# Minibinder mutants against an acyl carrier protein

The target is an acyl carrier protein from Sphingomonadales, and the binder is a 78-residue minibinder.

Target sequence: MTDRQPIFDSVLSQIAPFNKKGVELTEATTFAGDLEWDSLTVMDFVAAIEDEFDIIITMNMQAEIETVGQLVDAVAKLKG

Starting binder: WGLSPDNARMLQRLGEVNAARLKRRHGIVIAPQDLSFRALRDFVRDVLRLGAEGREDELADDERELLREFNAYRRRNQ

This is the structural model for those sequences.
């Protein structure tokens, strides 16, 4: 539980430069739907997440990660 | 990620050509879907840099094709 909050905070910080519409960010926020990200934005963002947490997120995980919350869960799992 | 079909296809193409480069240059066999996003970002930046510098002849045939596909994709997604 406590391990998840720092990850969540960092993910939100990494979203901020790409959140041009100023969408409210919650666990349920979707990357393609709510944030309307294209493949380049997803690529740059996920690469920044990999850099921040020193993890590998593959394209194979694409179907499993649609929301901010799902990404945070995946990061926690990969680190831990 | 819930990407549109056009966005998903572009990402898949990036991975396919990146994997082909790794096999050609380093003998590394990796499925495109197992590539990290850092690898994809670095690859795309390199291809785009060579294109911008007018150095397309240094790209492999599939990489030059990718550059053309990517430029068309960017025009559609402006």
């Amino acid at each position: 539980m406590t391990d998840r909050q720092p990850i969540f905070d960092s993910v939100l910080s990494q979203i901020a430069p790409f959140n041009k519409k100023g969408v409210e960010l919650t666990e349920a926020t979707t990357f393609a739907g709510d944030l309307e990200w294209d493949s380049l934005t997803v690529m740059d963002f996920v690469a920044a997440i990999e850099d921040e947490f020193d993890i590998i997120i593959t394209m194979n995980m694409q179907a499993e990660i649609e929301t901010v919350g799902q990404l945070v869960d995946a990061v926690a799992k990969l680190k831990g | 990620w819930g990407l549109s079909p056009d966005n998903a296809r572009m990402l898949q193409r990036l991975g396919e050509v990146n994997a082909a480069r790794l096999k050609r240059r380093h003998g590394i066999v990796i499925a495109p879907q197992d590539l990290s996003f850092r690898a994809l970002r670095d690859f795309v930046r390199d291809v785009l840099r060579l294109g911008a510098e007018g150095r397309e002849d240094e790209l492999a045939d599939d990489e030059r094709e990718l550059l053309r596909e990517f430029n068309a994709y960017r025009r559609r997604n402006q």

The site on the target centres on a helical stretch with hydrophobic L40, M43, V46 and A47, bordered by acidic D38, D44, E50 and D51. It continues through the I55–T58 loop and the short helix carrying M59 and Q62, out to E66.

Every structure here is modelled, and every verdict on binding is a prediction rather than a measurement. Each mutant is compared with its parent, the best design so far.

## 1. F37→K

For the F37→K mutant, predicted binding deteriorates. In the parent, F37 on binder helix 2 rests against target M43, V46, A47, I57, T58 and M59. Lysine adds hydrogen bonds to target Q62 and the I57 backbone but gives up packing with M43, I57 and T58. The polar bonds apparently cannot replace that hydrophobic cover, and F37 stays.

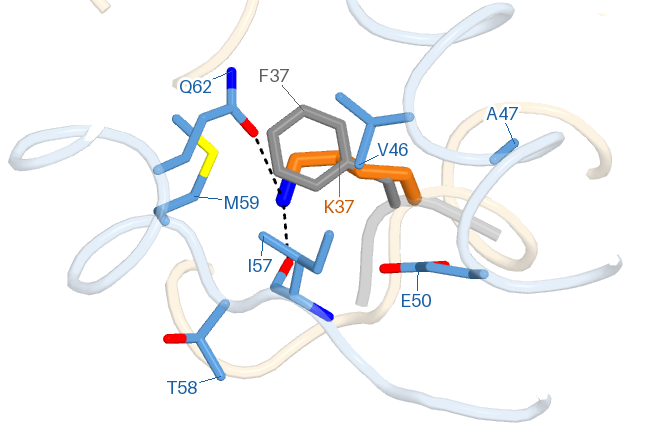
F37→K near target V46, A47, I57 and M59, with the old side chain gray, the new one orange and target residues blue. Each close-up shows one of several predicted models, with close polar atoms joined by dashes; the text follows the consensus of the predictions, so the two can differ.

## 2. N7→K

The N7→K mutant is expected to bind on par with the parent. On binder helix 1, lysine lies against target D38 as asparagine does, and adds a backbone-mediated hydrogen bond with target S39. It forms no salt bridge despite the neighbouring acid. The parent is kept.

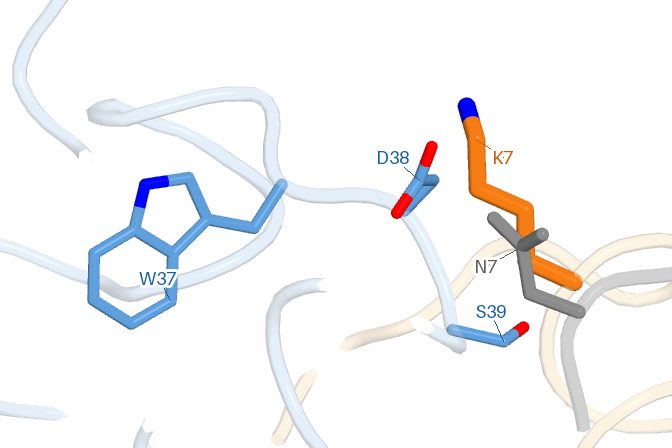
N7→K beside target W37, D38 and S39.

## 3. L11→V

L11→V is likely a setback for predicted binding. This helix 1 position still touches target S39 and now also meets M59, while binder R41 loses its packing against target M43. The contacts offer no clear cause, though β-branched valine generally suits a helix less well than leucine. L11 stays.

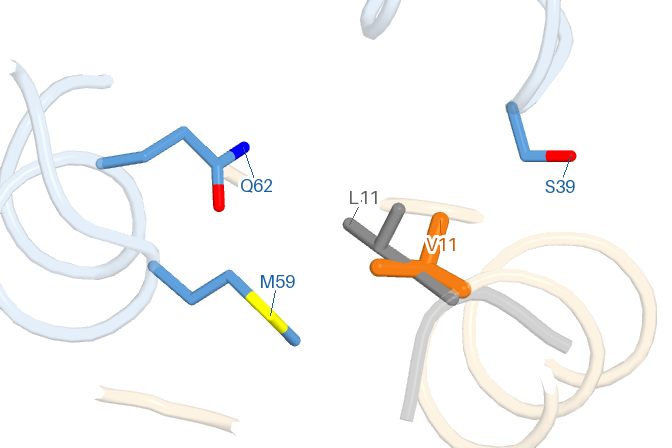
L11→V with target S39, M59 and Q62.

## 4. W1→S

W1→S is predicted to make the binder more potent. The terminal tryptophan lies against target F31, V42, V46, Q62 and I65. Serine instead touches target A63 and makes a backbone-mediated hydrogen bond with E66, while binder F37 gains contact with target Q62. Although hydrophobic contact is lost, removing the bulky ring may let the rest of the binder settle better. This mutant becomes the parent.

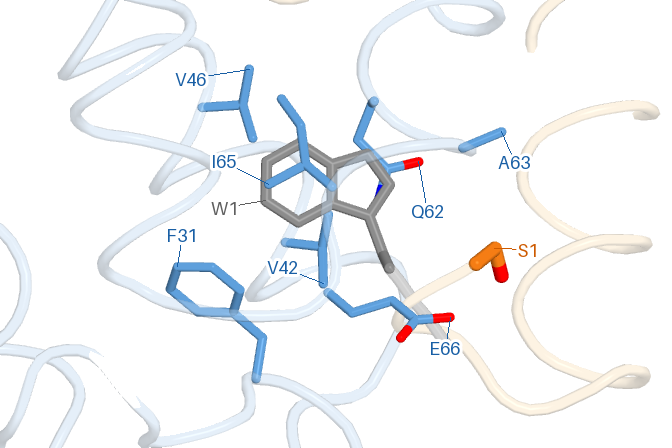
W1→S among target F31, V42, V46, A63, I65 and E66.

## 5. S1→E

The S1→E mutant is modelled to associate less readily than the parent. Glutamate loses serine's contact with target A63 and its hydrogen bond with E66, and places a negative charge beside the E66 carboxylate. Repulsion is the plausible cost, and S1 stays.

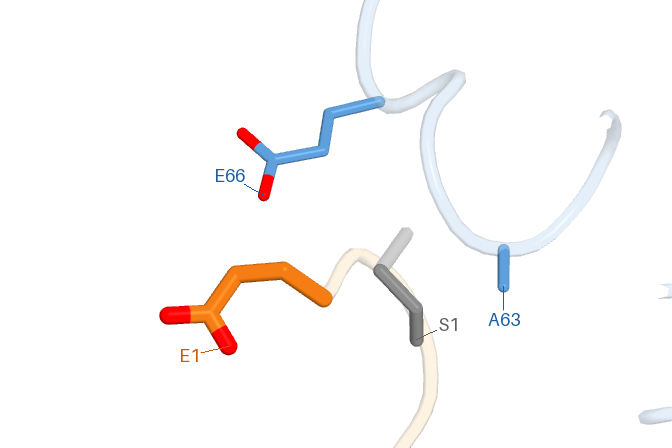
S1→E next to target A63 and E66.

## 6. R38→Y

With R38→Y, computed binding worsens. On binder helix 2, arginine forms salt bridges with target E50, D51 and D54 and a hydrogen bond to the I55 backbone. Tyrosine keeps only a backbone-mediated bond with E50 and contact with D51. A rigid, neutral ring seems a poor fit for this acidic patch, so R38 remains.

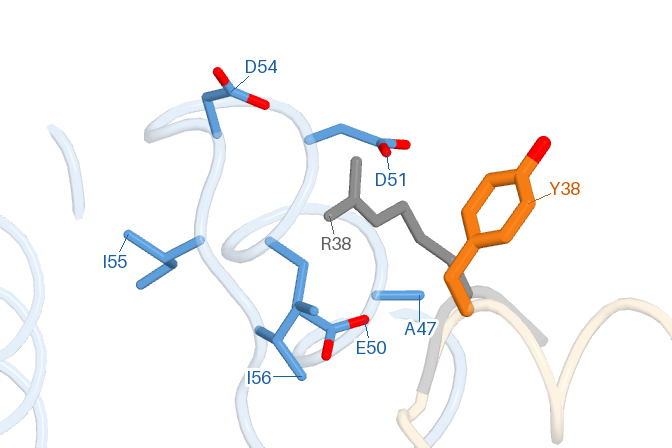
R38→Y facing target E50, D51, D54 and I55.

## 7. N7→S

The N7→S mutant is expected to bind more strongly than the parent. Asparagine touches target D38 and bonds to the W37 backbone, whereas serine sits against target S39 with a backbone-mediated hydrogen bond. Binder L3 now reaches target D38 and S39, and binder Y73 bonds to D38. The smaller side chain may allow a closer approach here. S7 is carried forward.

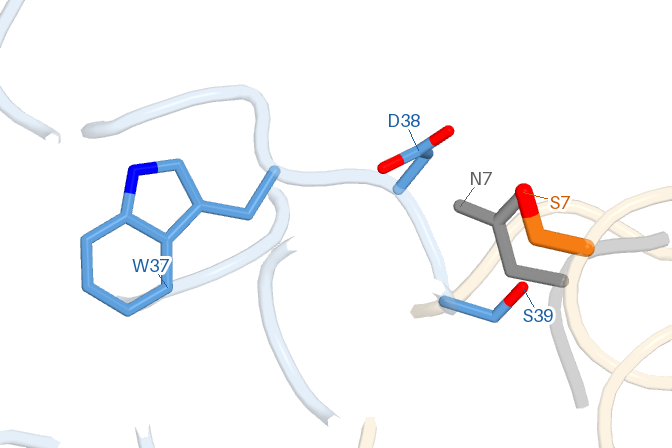
N7→S alongside target W37, D38 and S39.

## 8. D34→N

D34→N is predicted to be a wash. Either residue in this binder loop only grazes target T58 and N60, so removing the charge probably has little to act on. D34 stays.

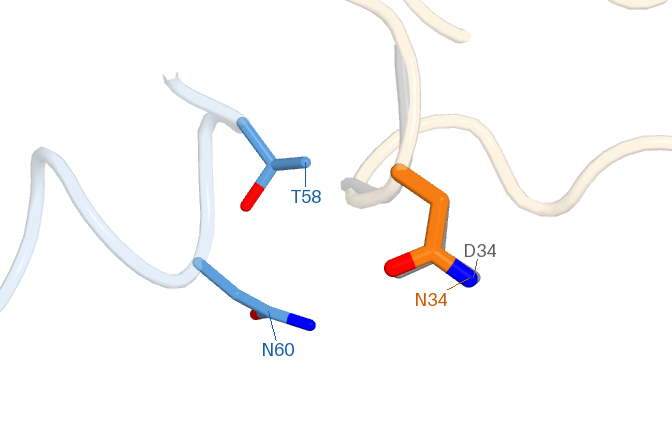
D34→N near target T58 and N60.

## 9. S36→V

S36→V renders the binder less potent in the prediction. The loop serine makes only glancing contact with target E50, I56 and I57, while valine settles against I56. Elsewhere, binder L3 loses target D38 and S39, and binder S7 loses its bond with S39. The local hydrophobic gain may come at the price of a shifted fit. S36 is retained.

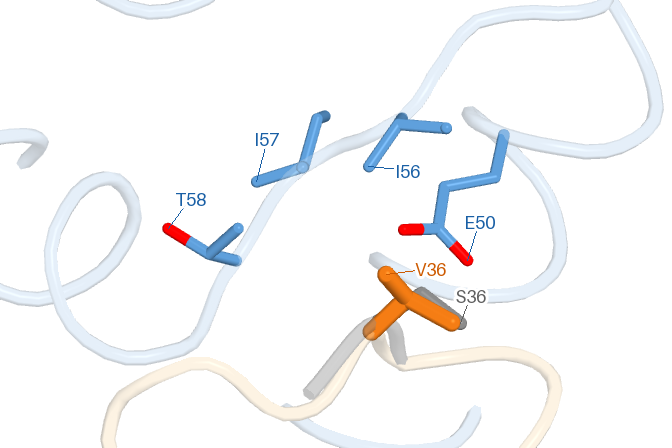
S36→V with target E50, I56, I57 and T58.

## 10. R41→Y

The R41→Y mutant is predicted to associate far less readily than the parent. On binder helix 2, arginine lies against target A47 and forms a salt bridge with D51. Tyrosine loses both and rests on target L40, M43 and D44, and binder L3 and S7 lose contacts around target S39. The missing charge pair and the bulk of the ring probably both contribute. R41 stays.

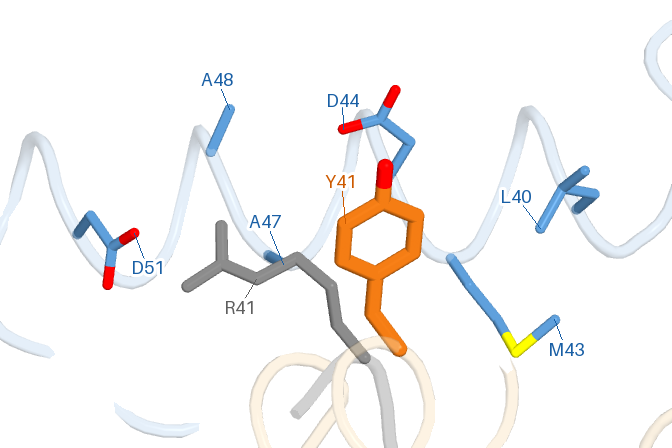
R41→Y among target L40, M43, D44, A47 and D51.

## 11. Y73→R

For the Y73→R mutant, predicted binding is essentially unchanged. On binder helix 3, tyrosine hydrogen-bonds to target D38 and S39 and touches L40, while arginine finds no lasting partner. New contacts, including binder L3 with target V42 and binder M10 with target S39, may compensate. The parent keeps Y73.

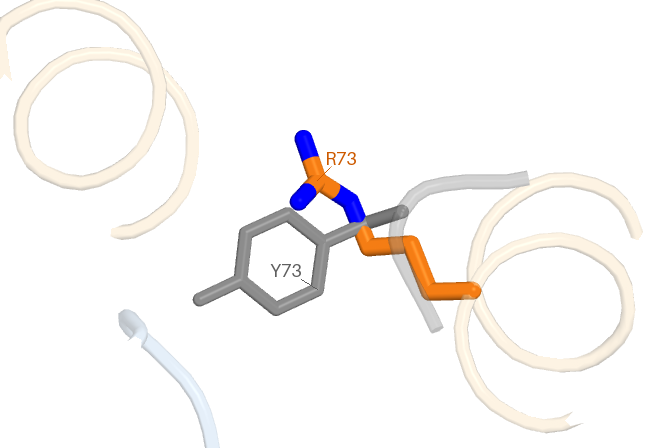
Y73→R with the old binder overlaid on the new pose and no target residue near enough to draw.

## 12. F37→M

The F37→M mutant is expected to show stronger binding than the parent. Methionine keeps the ring's contacts with target M43, V46, A47, M59 and Q62, drops T58, and adds a backbone-to-backbone hydrogen bond with I57. Binder M10 and L11 also reach target L40. A flexible hydrophobic chain may cover the patch while letting the backbones pair. M37 joins the parent.

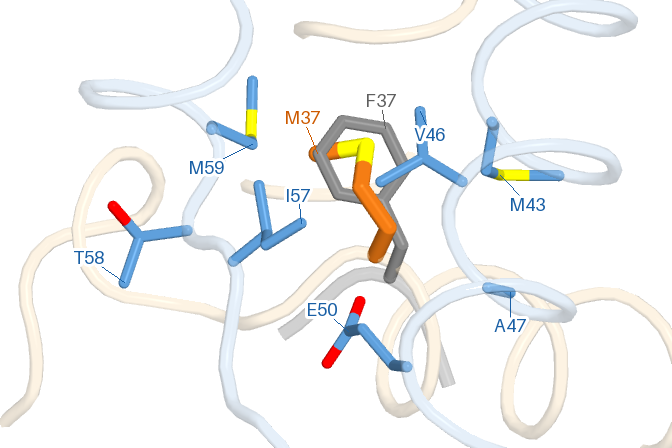
F37→M against target M43, V46, A47, I57 and M59.

## 13. Q33→E

Q33→E is likely neutral for modelled binding. Both residues touch target N60 and pair their backbone with those of target M59 and N60. This binder loop position seems to work mainly through its main chain, which the mutation leaves intact. Q33 stays.

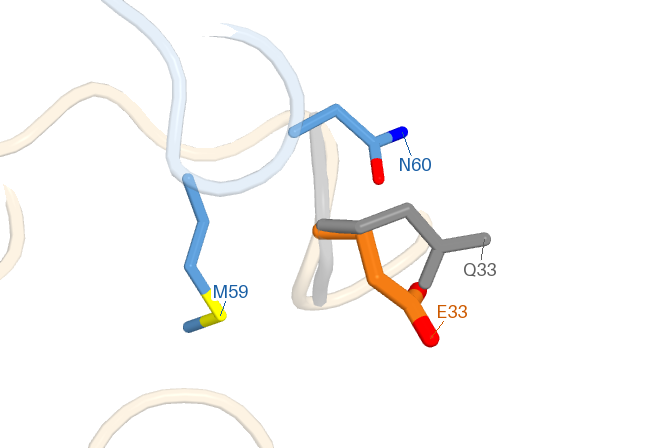
Q33→E beside target M59 and N60.

## 14. R41→K

R41→K is predicted to leave the binder neither more nor less potent. Lysine preserves the packing against target M43 and A47 and moves the salt bridge from target D51 to D44. Set beside the tyrosine result, this suggests that a flexible cation paired with either acid will serve. R41 is kept.

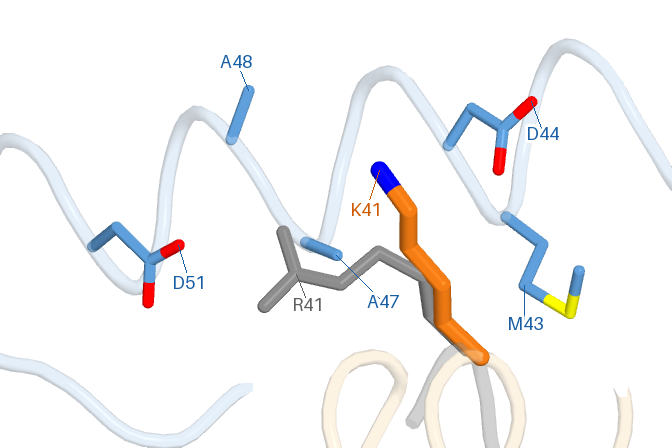
R41→K with target M43, D44, A47 and D51.

## 15. G2→Y

The G2→Y mutant is computed to associate less readily than the parent. Glycine makes only a backbone bond with target A32. Tyrosine keeps it, adds one with target I65, and nestles among F31, V42, F45, V46, Q62 and I65, much as binder W1 does in the starting design. Binder S7, however, loses its hold on target D38 and S39. Filling this pocket from the binder's N-terminus again appears to compromise the wider fit. G2 stays.

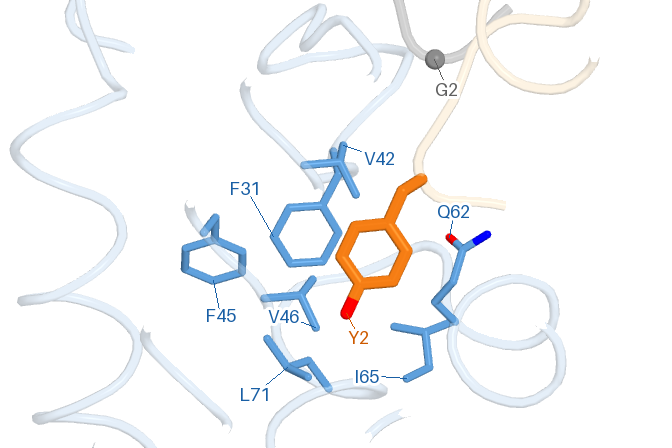
G2→Y near target F31, V42, F45, V46 and I65, with the old binder overlaid on the new pose.

## 16. F70→L

For the F70→L mutant, predicted binding improves. Both side chains on binder helix 3 touch target L40. Binder S1 regains target A63 and binder V44 meets target M43, although binder S7 loses its contacts with target D38 and S39. The smaller leucine may seat the helices better, but these mixed changes do not settle the cause. L70 is carried forward.

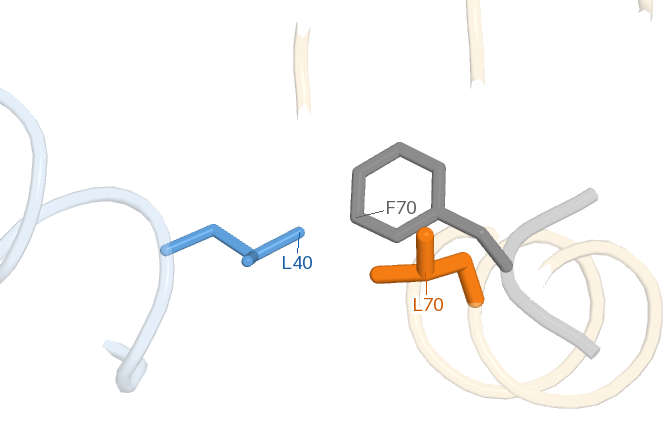
F70→L next to target L40.

## 17. P32→L

P32→L is expected to bind about as well as the parent. The loop proline only brushes target M59, and leucine makes fuller contact, but binder Q33 stops packing against target N60. The two changes may cancel. P32 remains.

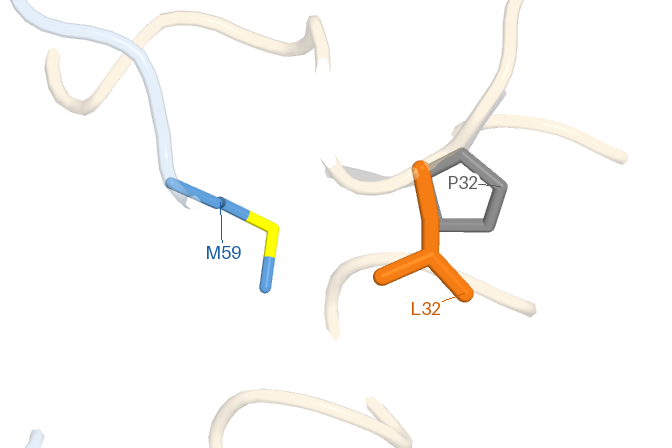
P32→L beside target M59.

## 18. R38→L

R38→L is likely a wash for predicted binding. Leucine loses the salt bridges with target E50 and D51 but still lies against A47, E50 and D51. Tyrosine at this position, in an earlier parent, loses the A47 and E50 packing as well, so shape may matter more here than charge. R38 stays.

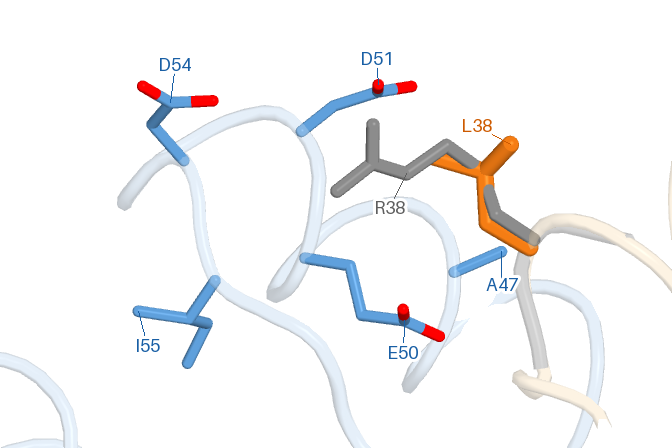
R38→L facing target A47, E50 and D51.

## 19. M37→F

M37→F leaves the binder's predicted potency about the same. Phenylalanine covers much the same patch, regaining target A47 and T58 and losing the packing and backbone bond with I57. Methionine's earlier advantage does not recur, perhaps because the parent now carries L70. M37 is retained.

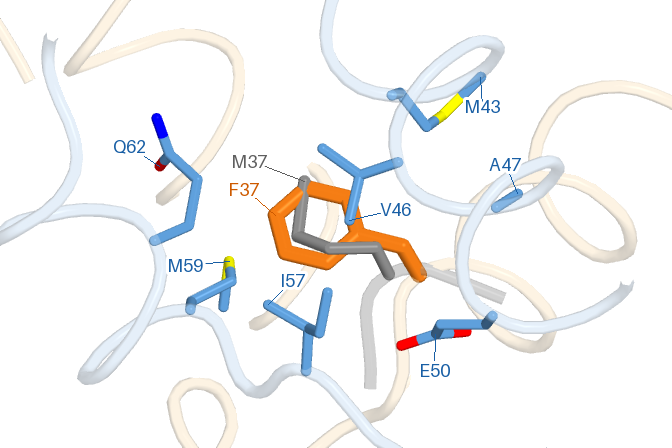
M37→F against target M43, V46, A47, I57 and M59.

## The best design and what the target favors

The best design is mutant 16, which carries W1→S, N7→S, F37→M and F70→L. It is predicted to bind far better than the start, and its interface is modelled with confidence.

Final binder: SGLSPDSARMLQRLGEVNAARLKRRHGIVIAPQDLSMRALRDFVRDVLRLGAEGREDELADDERELLRELNAYRRRNQ

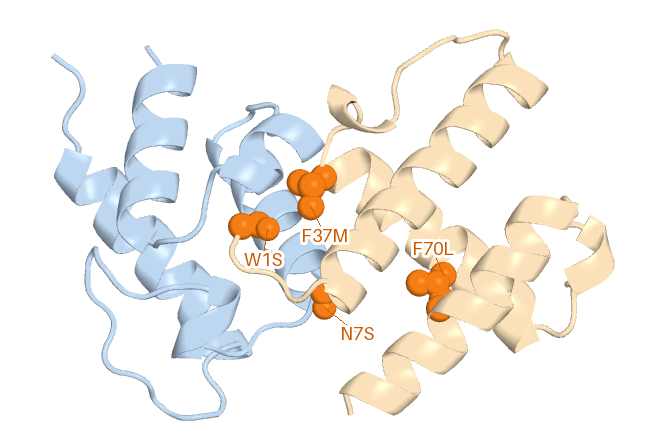
The whole final complex, with the target pale blue, the binder pale orange and the side chains that differ from the start as orange spheres.

The predictions favor a hydrophobic centre on binder helix 2. Position 37 suits methionine or phenylalanine, rather than lysine, against target M43, V46 and M59, with binder L40 and V44 alongside. Binder position 41 favors arginine or lysine paired with target D51 or D44, while position 38 accepts arginine or leucine lying across target A47, E50 and D51. Tyrosine is disfavored at both, especially at 41.

Around this centre, binder Q33 and L35 pair with the target backbone at M59, and leucine is preferred to phenylalanine at binder position 70, against target L40. The binder's N-terminal region does best with small residues at positions 1, 2 and 7. The predictions argue against the aromatic residues tried at binder positions 1 and 2, an acid beside target E66, and valine at binder positions 11 or 36. Extra local contact is best judged by what happens across the rest of the interface.